# Mutational analysis of a minibinder against Cro protein

The target was the Cro protein from Pseudomonadaceae.

Target sequence: MKEIPLSDLVAEKGLAVVADALGCSAVAIHKAVNLNRKIAITIQEDGSYTAEERRPFPSQPKRQHHIKAA

Starting binder sequence: SLHMSADEVLALQQRIAEEMGSPKALEIVEGGRRRARRRAGESDARVARDLADDFLEFLRDERGKYPDALREYRRALAQ

Modelled complex:
Amino acid sequence: MKEIPLSDLVAEKGLAVVADALGCSAVAIHKAVNLNRKIAITIQEDGSYTAEERRPFPSQPKRQHHIKAA
Amino acid sequence: SLHMSADEVLALQQRIAEEMGSPKALEIVEGGRRRARRRAGESDARVARDLADDFLEFLRDERGKYPDALREYRRALAQ
């Protein structure tokens, strides 16, 4: 089966289920969808989820806490 | 500092999500319950803090629509 966009998977299965399968917070998934981050989910043969994000090169926004570390 | 257990944080969040009437907020709280179960072997204080911070971030993003929820949540956490 092909990769599924994160937003489509959340619409199909619900935010809590997808966040749980990926092992991260539901708020993090909610924000990723709202920001239209290009994340594709692959559902593995054993039922686990893996995620891949496509980002433009060379523009790479890093951690948002870079400024706070000063 | 946070003086609440993870279960107490989740109960507070549930009540606030219900008062908001926000299906998205209820999904966030359910996600937090699953996260807490997944992290049951970790320090309760750390899990509680992480849950509390995540919901605060969500409410800050939603304050244009639900300003009372953010204020209520902050006050309850401070007690």

All structures and binding outcomes described here were predicted by computation, and none was measured in an assay.

## Step 1: Asp61Glu

Asp61, in helix 3 of the binder, formed a salt bridge with target Lys31. The Asp61Glu variant was predicted to bind about as well as the starting design, which remained the reference (the best design so far). Glu61 kept the salt bridge and also lay against Lys31, so its extra methylene apparently added little to the existing charge pair.

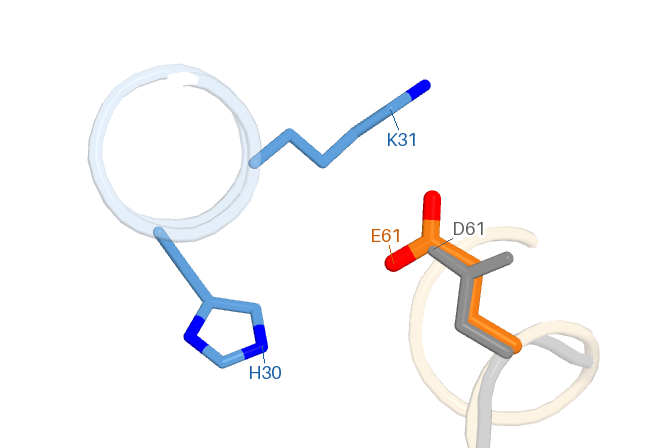
Asp61Glu near target His30 and Lys31, with the old side chain in gray, the new one in orange and target residues in blue. Here and below, any dashes link polar atoms that lie close in one sampled model; only those that persist from model to model count as bonds in the text.

## Step 2: Arg38Lys

Arg38, in binder helix 2, made a salt bridge with target Asp20, rested against target Gly23 and hydrogen-bonded to the backbone of target Cys24. With Arg38Lys, the modelled interaction suffered. Lys38 kept the salt bridge but directed all its contacts to Asp20, while binder Ile28 gained contact with target His30. Positive charge alone seemed unable to replace the reach of arginine's broad guanidinium group.

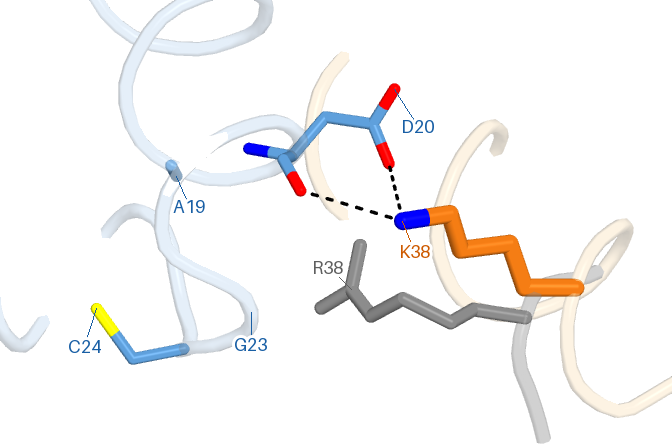
Arg38Lys beside target Ala19, Asp20, Gly23 and Cys24.

## Step 3: Arg38His

Arg38His placed an imidazole ring where the binder's arginine had spanned target Asp20, Gly23 and Cys24. Swapped into the reference, it impaired predicted binding. His38 made only a hydrogen bond to Asp20, probably because histidine is shorter and mostly uncharged at neutral pH.

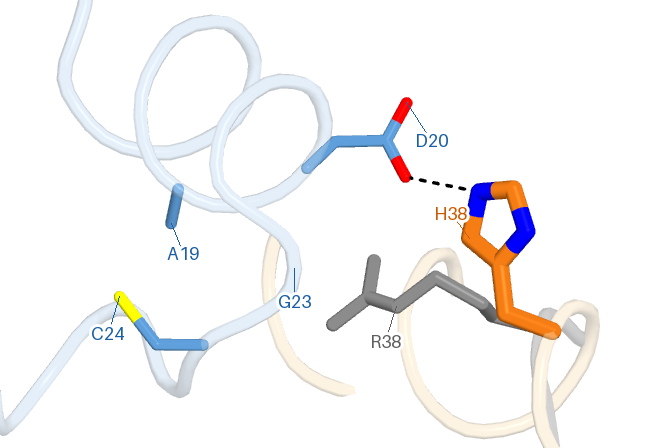
Arg38His beside target Ala19, Asp20, Gly23 and Cys24.

## Step 4: Arg37Glu

Arg37, in binder helix 2, had no persistent contact with the target. The Arg37Glu variant was predicted to bind more avidly than the reference and was carried forward in its place. Glu37 made no lasting contact either, so the contacts did not explain the gain. One possibility was that an acidic residue eased charge repulsion within this arginine-rich stretch and steadied the helix.

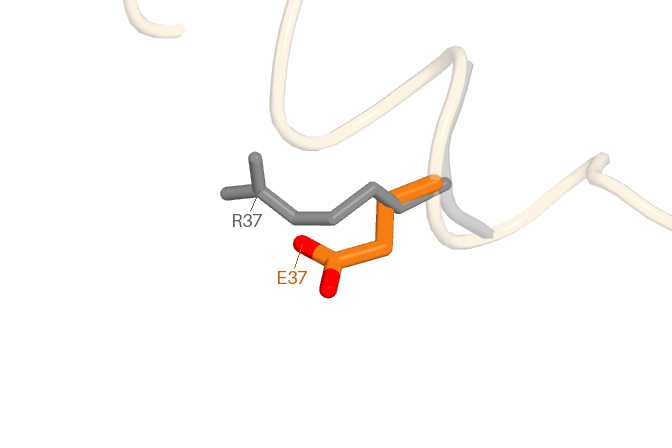
Arg37Glu, with no target residue near enough to be shown.

## Step 5: Asp61Glu

Asp61Glu was tried again in the reference carrying Glu37, where binder Asp61 only grazed target Lys31. The computed interaction suffered, and Asp61 was retained. Glu61 was in similarly marginal contact with Lys31, leaving no evident structural reason for the decline.

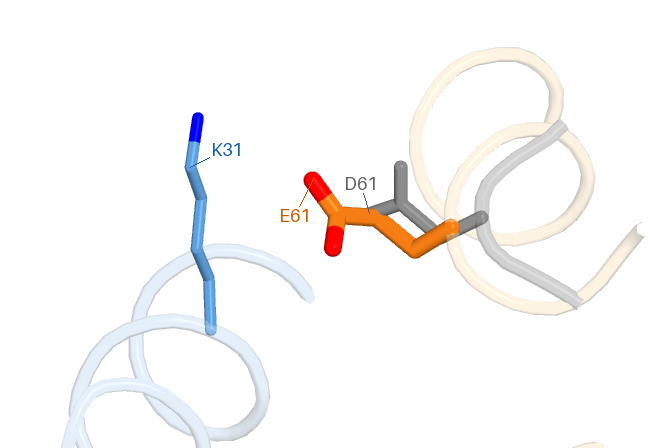
Asp61Glu near target Lys31.

## Step 6: Arg38Glu

Arg38Glu reversed the charge of the binder residue that engaged target Asp20, Gly23 and Cys24. The mutation severely impaired predicted binding, and the variant could not be placed reliably on the target. A likely cause was that the salt bridge to Asp20 gave way to repulsion between two carboxylates.

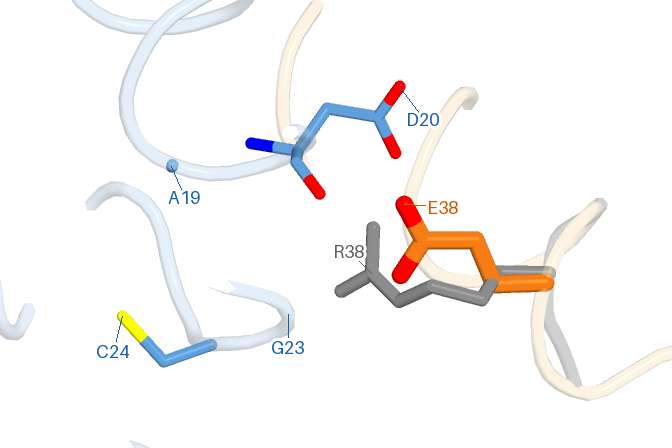
Arg38Glu overlaid on the earlier design's pose, with target Ala19, Asp20, Gly23 and Cys24.

## Step 7: Glu30Phe

Glu30, in binder helix 2, lay against target Ala16. The Glu30Phe variant was expected to bind far less avidly than the reference. Phe30 still touched Ala16, but binder Arg34 no longer did, and new contacts from binder Lys24 to target Leu15 and binder Glu57 to target Lys31 did not compensate. Glu30 may have helped to orient Arg34, one helical turn away, through a charge attraction that phenylalanine cannot supply.

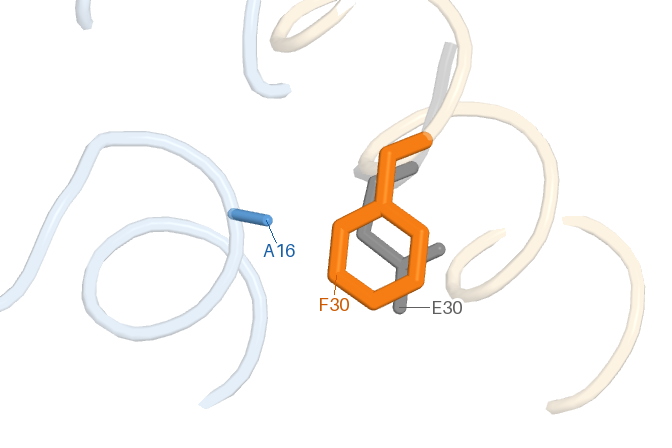
Glu30Phe next to target Ala16.

## Step 8: Ile28Tyr

Ile28, in binder helix 2, nestled among target Leu15, Val27 and His30. The predicted interaction suffered greatly with Ile28Tyr. No dependable bound arrangement emerged, suggesting that this largely nonpolar patch could not accommodate a long aromatic side chain with a polar tip.

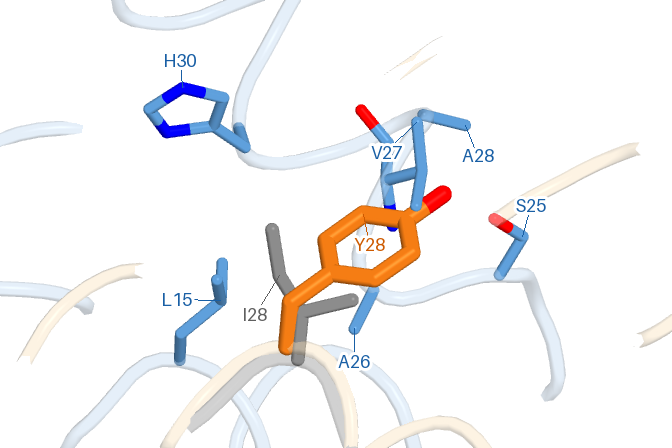
Ile28Tyr overlaid on the earlier design's pose, with target residues including Leu15, Val27 and His30.

## Step 9: Arg35Gln

Arg35, in binder helix 2, leaned on target Ser25. Introduced into the reference, Arg35Gln boosted predicted binding and was carried forward alongside Arg37Glu. Gln35 only brushed Ser25, so added contact was not the explanation. Removing another positive charge from the helix, while keeping a fairly long polar side chain, may have been beneficial.

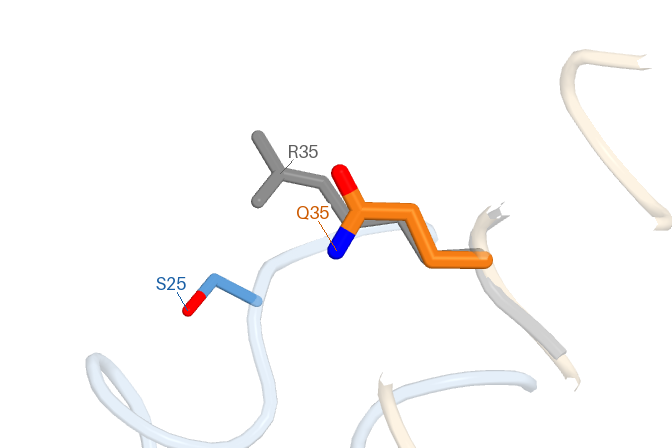
Arg35Gln next to target Ser25.

## Step 10: Glu30Tyr

Glu30Tyr put a phenolic ring where the binder's glutamate touched target Ala16. The variant was predicted to bind much less avidly than the reference. Tyr30 maintained that contact and binder Arg38 gained a hydrogen bond to the backbone of target Cys24, but binder Ile28 parted from target His30. The two aromatic substitutions shifted different contacts, which pointed to lost charge or added bulk as their shared liability.

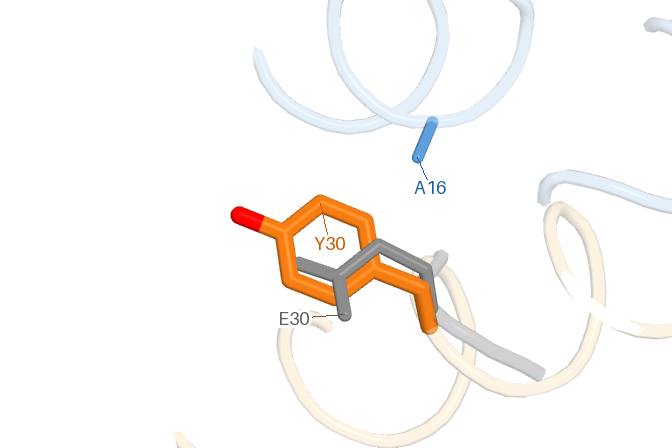
Glu30Tyr next to target Ala16.

## Step 11: Phe58Ser

Phe58, in binder helix 3, covered target Val27 and His30. With Phe58Ser, the modelled interaction deteriorated sharply, and no reliable complex was obtained. A small polar side chain presumably could not bury the surface that the phenyl ring had shielded from water.

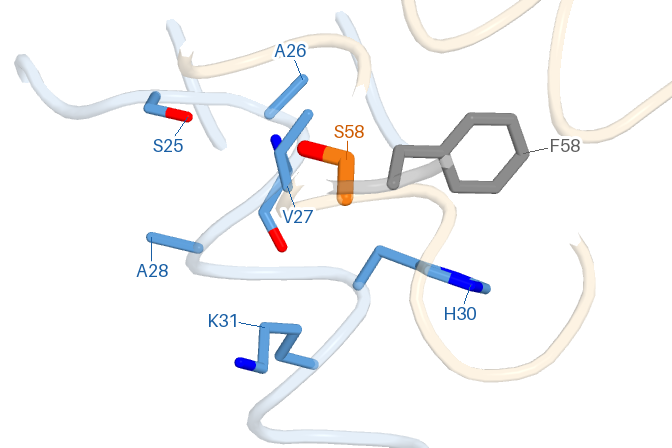
Phe58Ser overlaid on the earlier design's pose, with target residues including Val27, His30 and Lys31.

## Step 12: Arg38Trp

In the current reference, binder Arg38 formed a salt bridge with target Asp20 and lay against target Gly23. Substituting tryptophan impaired computed binding. Trp38 hydrogen-bonded to Asp20 and preserved the Gly23 contact, while binder Ile28 lost touch with target His30. The indole appeared to reproduce some of arginine's packing and hydrogen bonding, but without the charge attraction.

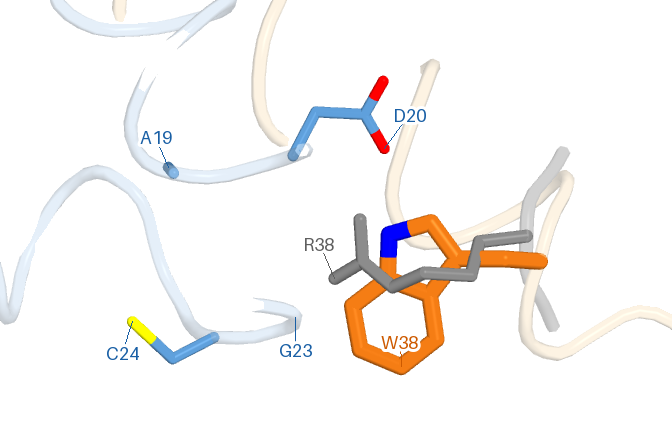
Arg38Trp beside target Ala19, Asp20, Gly23 and Cys24.

## Step 13: Phe58Gly

Phe58Gly removed the binder side chain that rested on target Val27 and His30. The variant was expected to bind far less avidly than the reference, and its position on the target was uncertain. As with serine, lost hydrophobic packing was the likely cause, and glycine's flexibility may also have loosened helix 3.

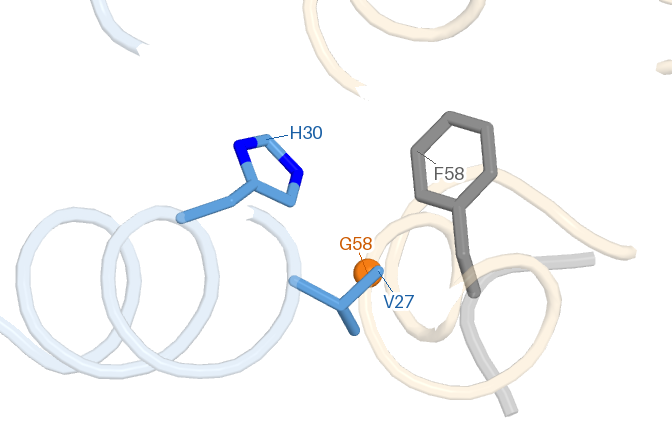
Phe58Gly overlaid on the earlier design's pose, with target Val27 and His30.

## Step 14: Gln35Asn

Gln35Asn shortened by one methylene the binder side chain that lightly touched target Ser25. The predicted interaction suffered heavily. Asn35 had no sustained target contact, although binder Ile28 gained one with target Ala26. Losing so light a touch hardly accounted for the large effect, and asparagine's lower helix propensity, relative to both glutamine and arginine, may have mattered more.

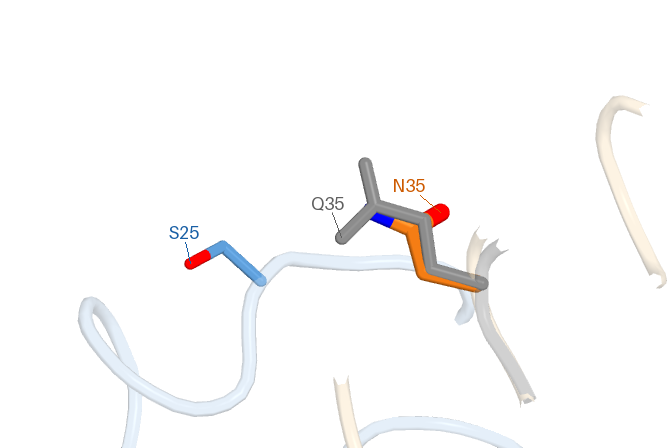
Gln35Asn near target Ser25.

## Step 15: Lys24His

Lys24, in binder helix 2, lay alongside target His30. Placed in the reference, Lys24His left predicted binding essentially unaltered and was not adopted. His24 made the same contact, implying that this position did not depend on lysine's full positive charge.

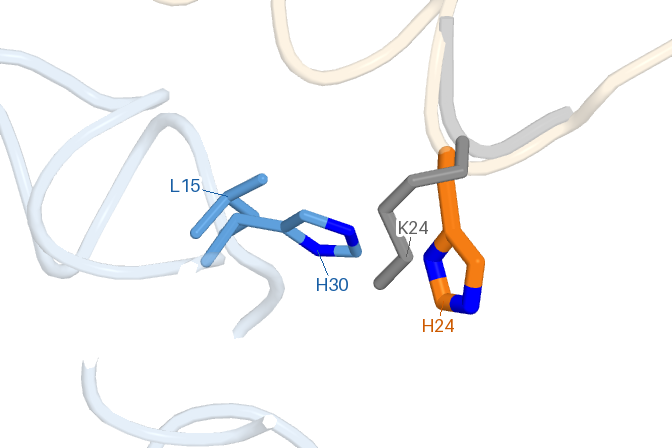
Lys24His near target Leu15 and His30.

## Step 16: Gly31Ala

Gly31, in binder helix 2, made glancing contact with target Ala16 and Ala26. The Gly31Ala variant was predicted to bind far less avidly than the reference. Ala31 pressed on Ala16, and binder Asp61 gained a salt bridge with target Lys31. However, the binder lost the hydrogen bond from Glu27 to the backbone of target Leu15, the contact of Ile28 with target His30, and the salt bridge from Arg34 to target Asp20. The added methyl group probably acted as a wedge where the helix approached the target closely.

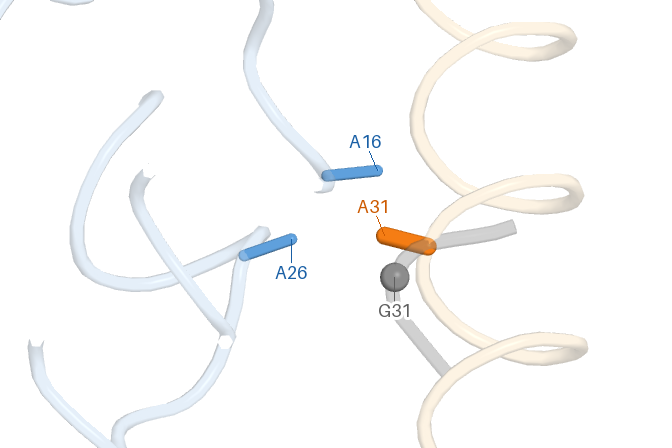
Gly31Ala near target Ala16 and Ala26.

## Step 17: Arg38Met

Arg38Met substituted a flexible, nonpolar side chain for the binder arginine that met target Asp20 and Gly23. The computed interaction weakened greatly, and no trustworthy binding geometry was found. Like glutamate, methionine cannot donate a hydrogen bond to Asp20, which may explain why both were more damaging than lysine, histidine or tryptophan.

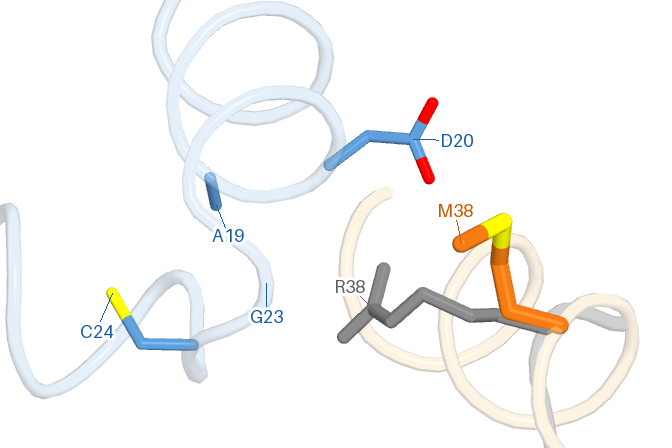
Arg38Met overlaid on the earlier design's pose, with target Ala19, Asp20, Gly23 and Cys24.

## Step 18: Asp61Glu

Asp61Glu was applied to the reference carrying Gln35 and Glu37, in which binder Asp61 scarcely reached target Lys31. The mutation did not appreciably alter predicted binding and was not kept. Glu61 likewise only skimmed Lys31, consistent with a peripheral position where extra length offered no advantage.

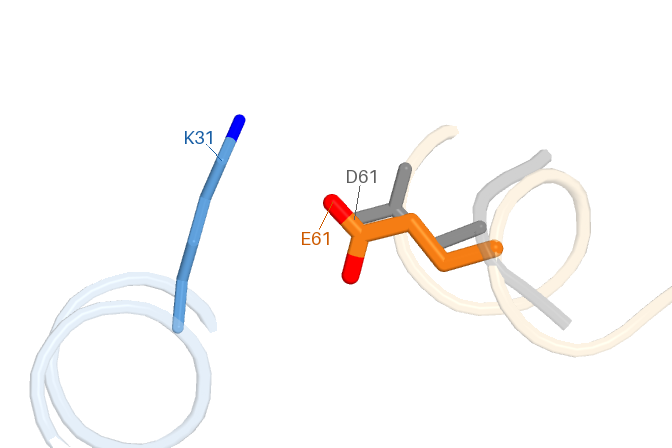
Asp61Glu near target Lys31.

## Step 19: Lys24Ile

Lys24Ile introduced a branched hydrocarbon side chain where the binder's lysine contacted target His30. The variant was predicted to bind more avidly and became the reference. Ile24 retained the His30 contact while binder Ile28 lost its own, and binder Glu27 gained a hydrogen bond to the backbone of target Ala16. Isoleucine may have offered His30 a better nonpolar surface than lysine or histidine did, with a small shift of the helix allowing the new bond.

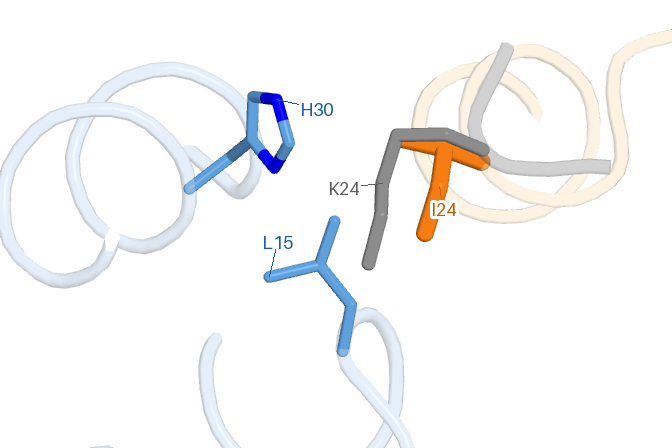
Lys24Ile near target Leu15 and His30.

## The best design and the target's preferences

The best design carried Lys24Ile/Arg35Gln/Arg37Glu, all in helix 2. It was predicted to bind far better than the starting design, and its interface was modelled with confidence.

Final binder sequence: SLHMSADEVLALQQRIAEEMGSPIALEIVEGGRRQAERRAGESDARVARDLADDFLEFLRDERGKYPDALREYRRALAQ

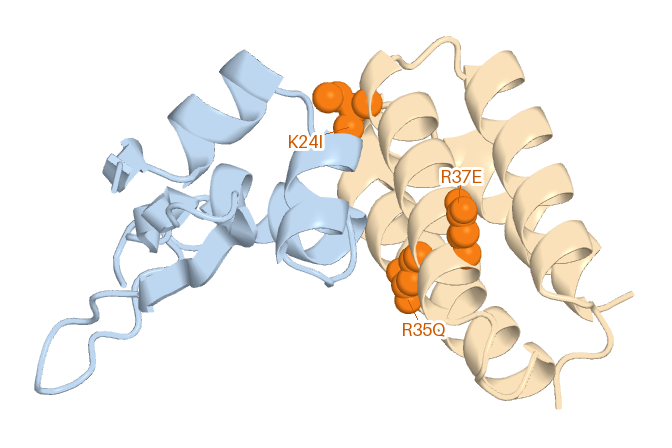
The final complex, with the target in pale blue, the binder in pale orange and side chains that differ from the start as orange spheres.

The predictions favored a hydrophobic center in which binder Ile24, Ile28 and Phe58 together covered target Leu15, Val27 and His30. Branched aliphatic side chains suited positions 24 and 28, and a large nonpolar ring suited position 58. Beside this patch, binder Arg34 and Arg38 formed salt bridges with target Asp20, and arginine outperformed every replacement tried at position 38. Binder Glu27 hydrogen-bonded to the target backbone at Leu15 and Ala16, Asp54 did so to target Ser25, and Glu57 paired with target Lys31, although these binder residues, like Arg34, were never varied.

Elsewhere in binder helix 2, the predictions preferred glycine at the close approach of position 31, glutamine at 35, and glutamate at 30 and 37. They argued against aromatic rings at 30, tyrosine at 28, even a methyl group at 31, asparagine at 35, small residues at 58 and, at 38, especially side chains unable to donate a hydrogen bond. Lengthening binder Asp61 brought no predicted benefit in any background. The computed gains all came from replacing positively charged binder residues that formed no salt bridge with the target, while those paired with target Asp20 stayed in place.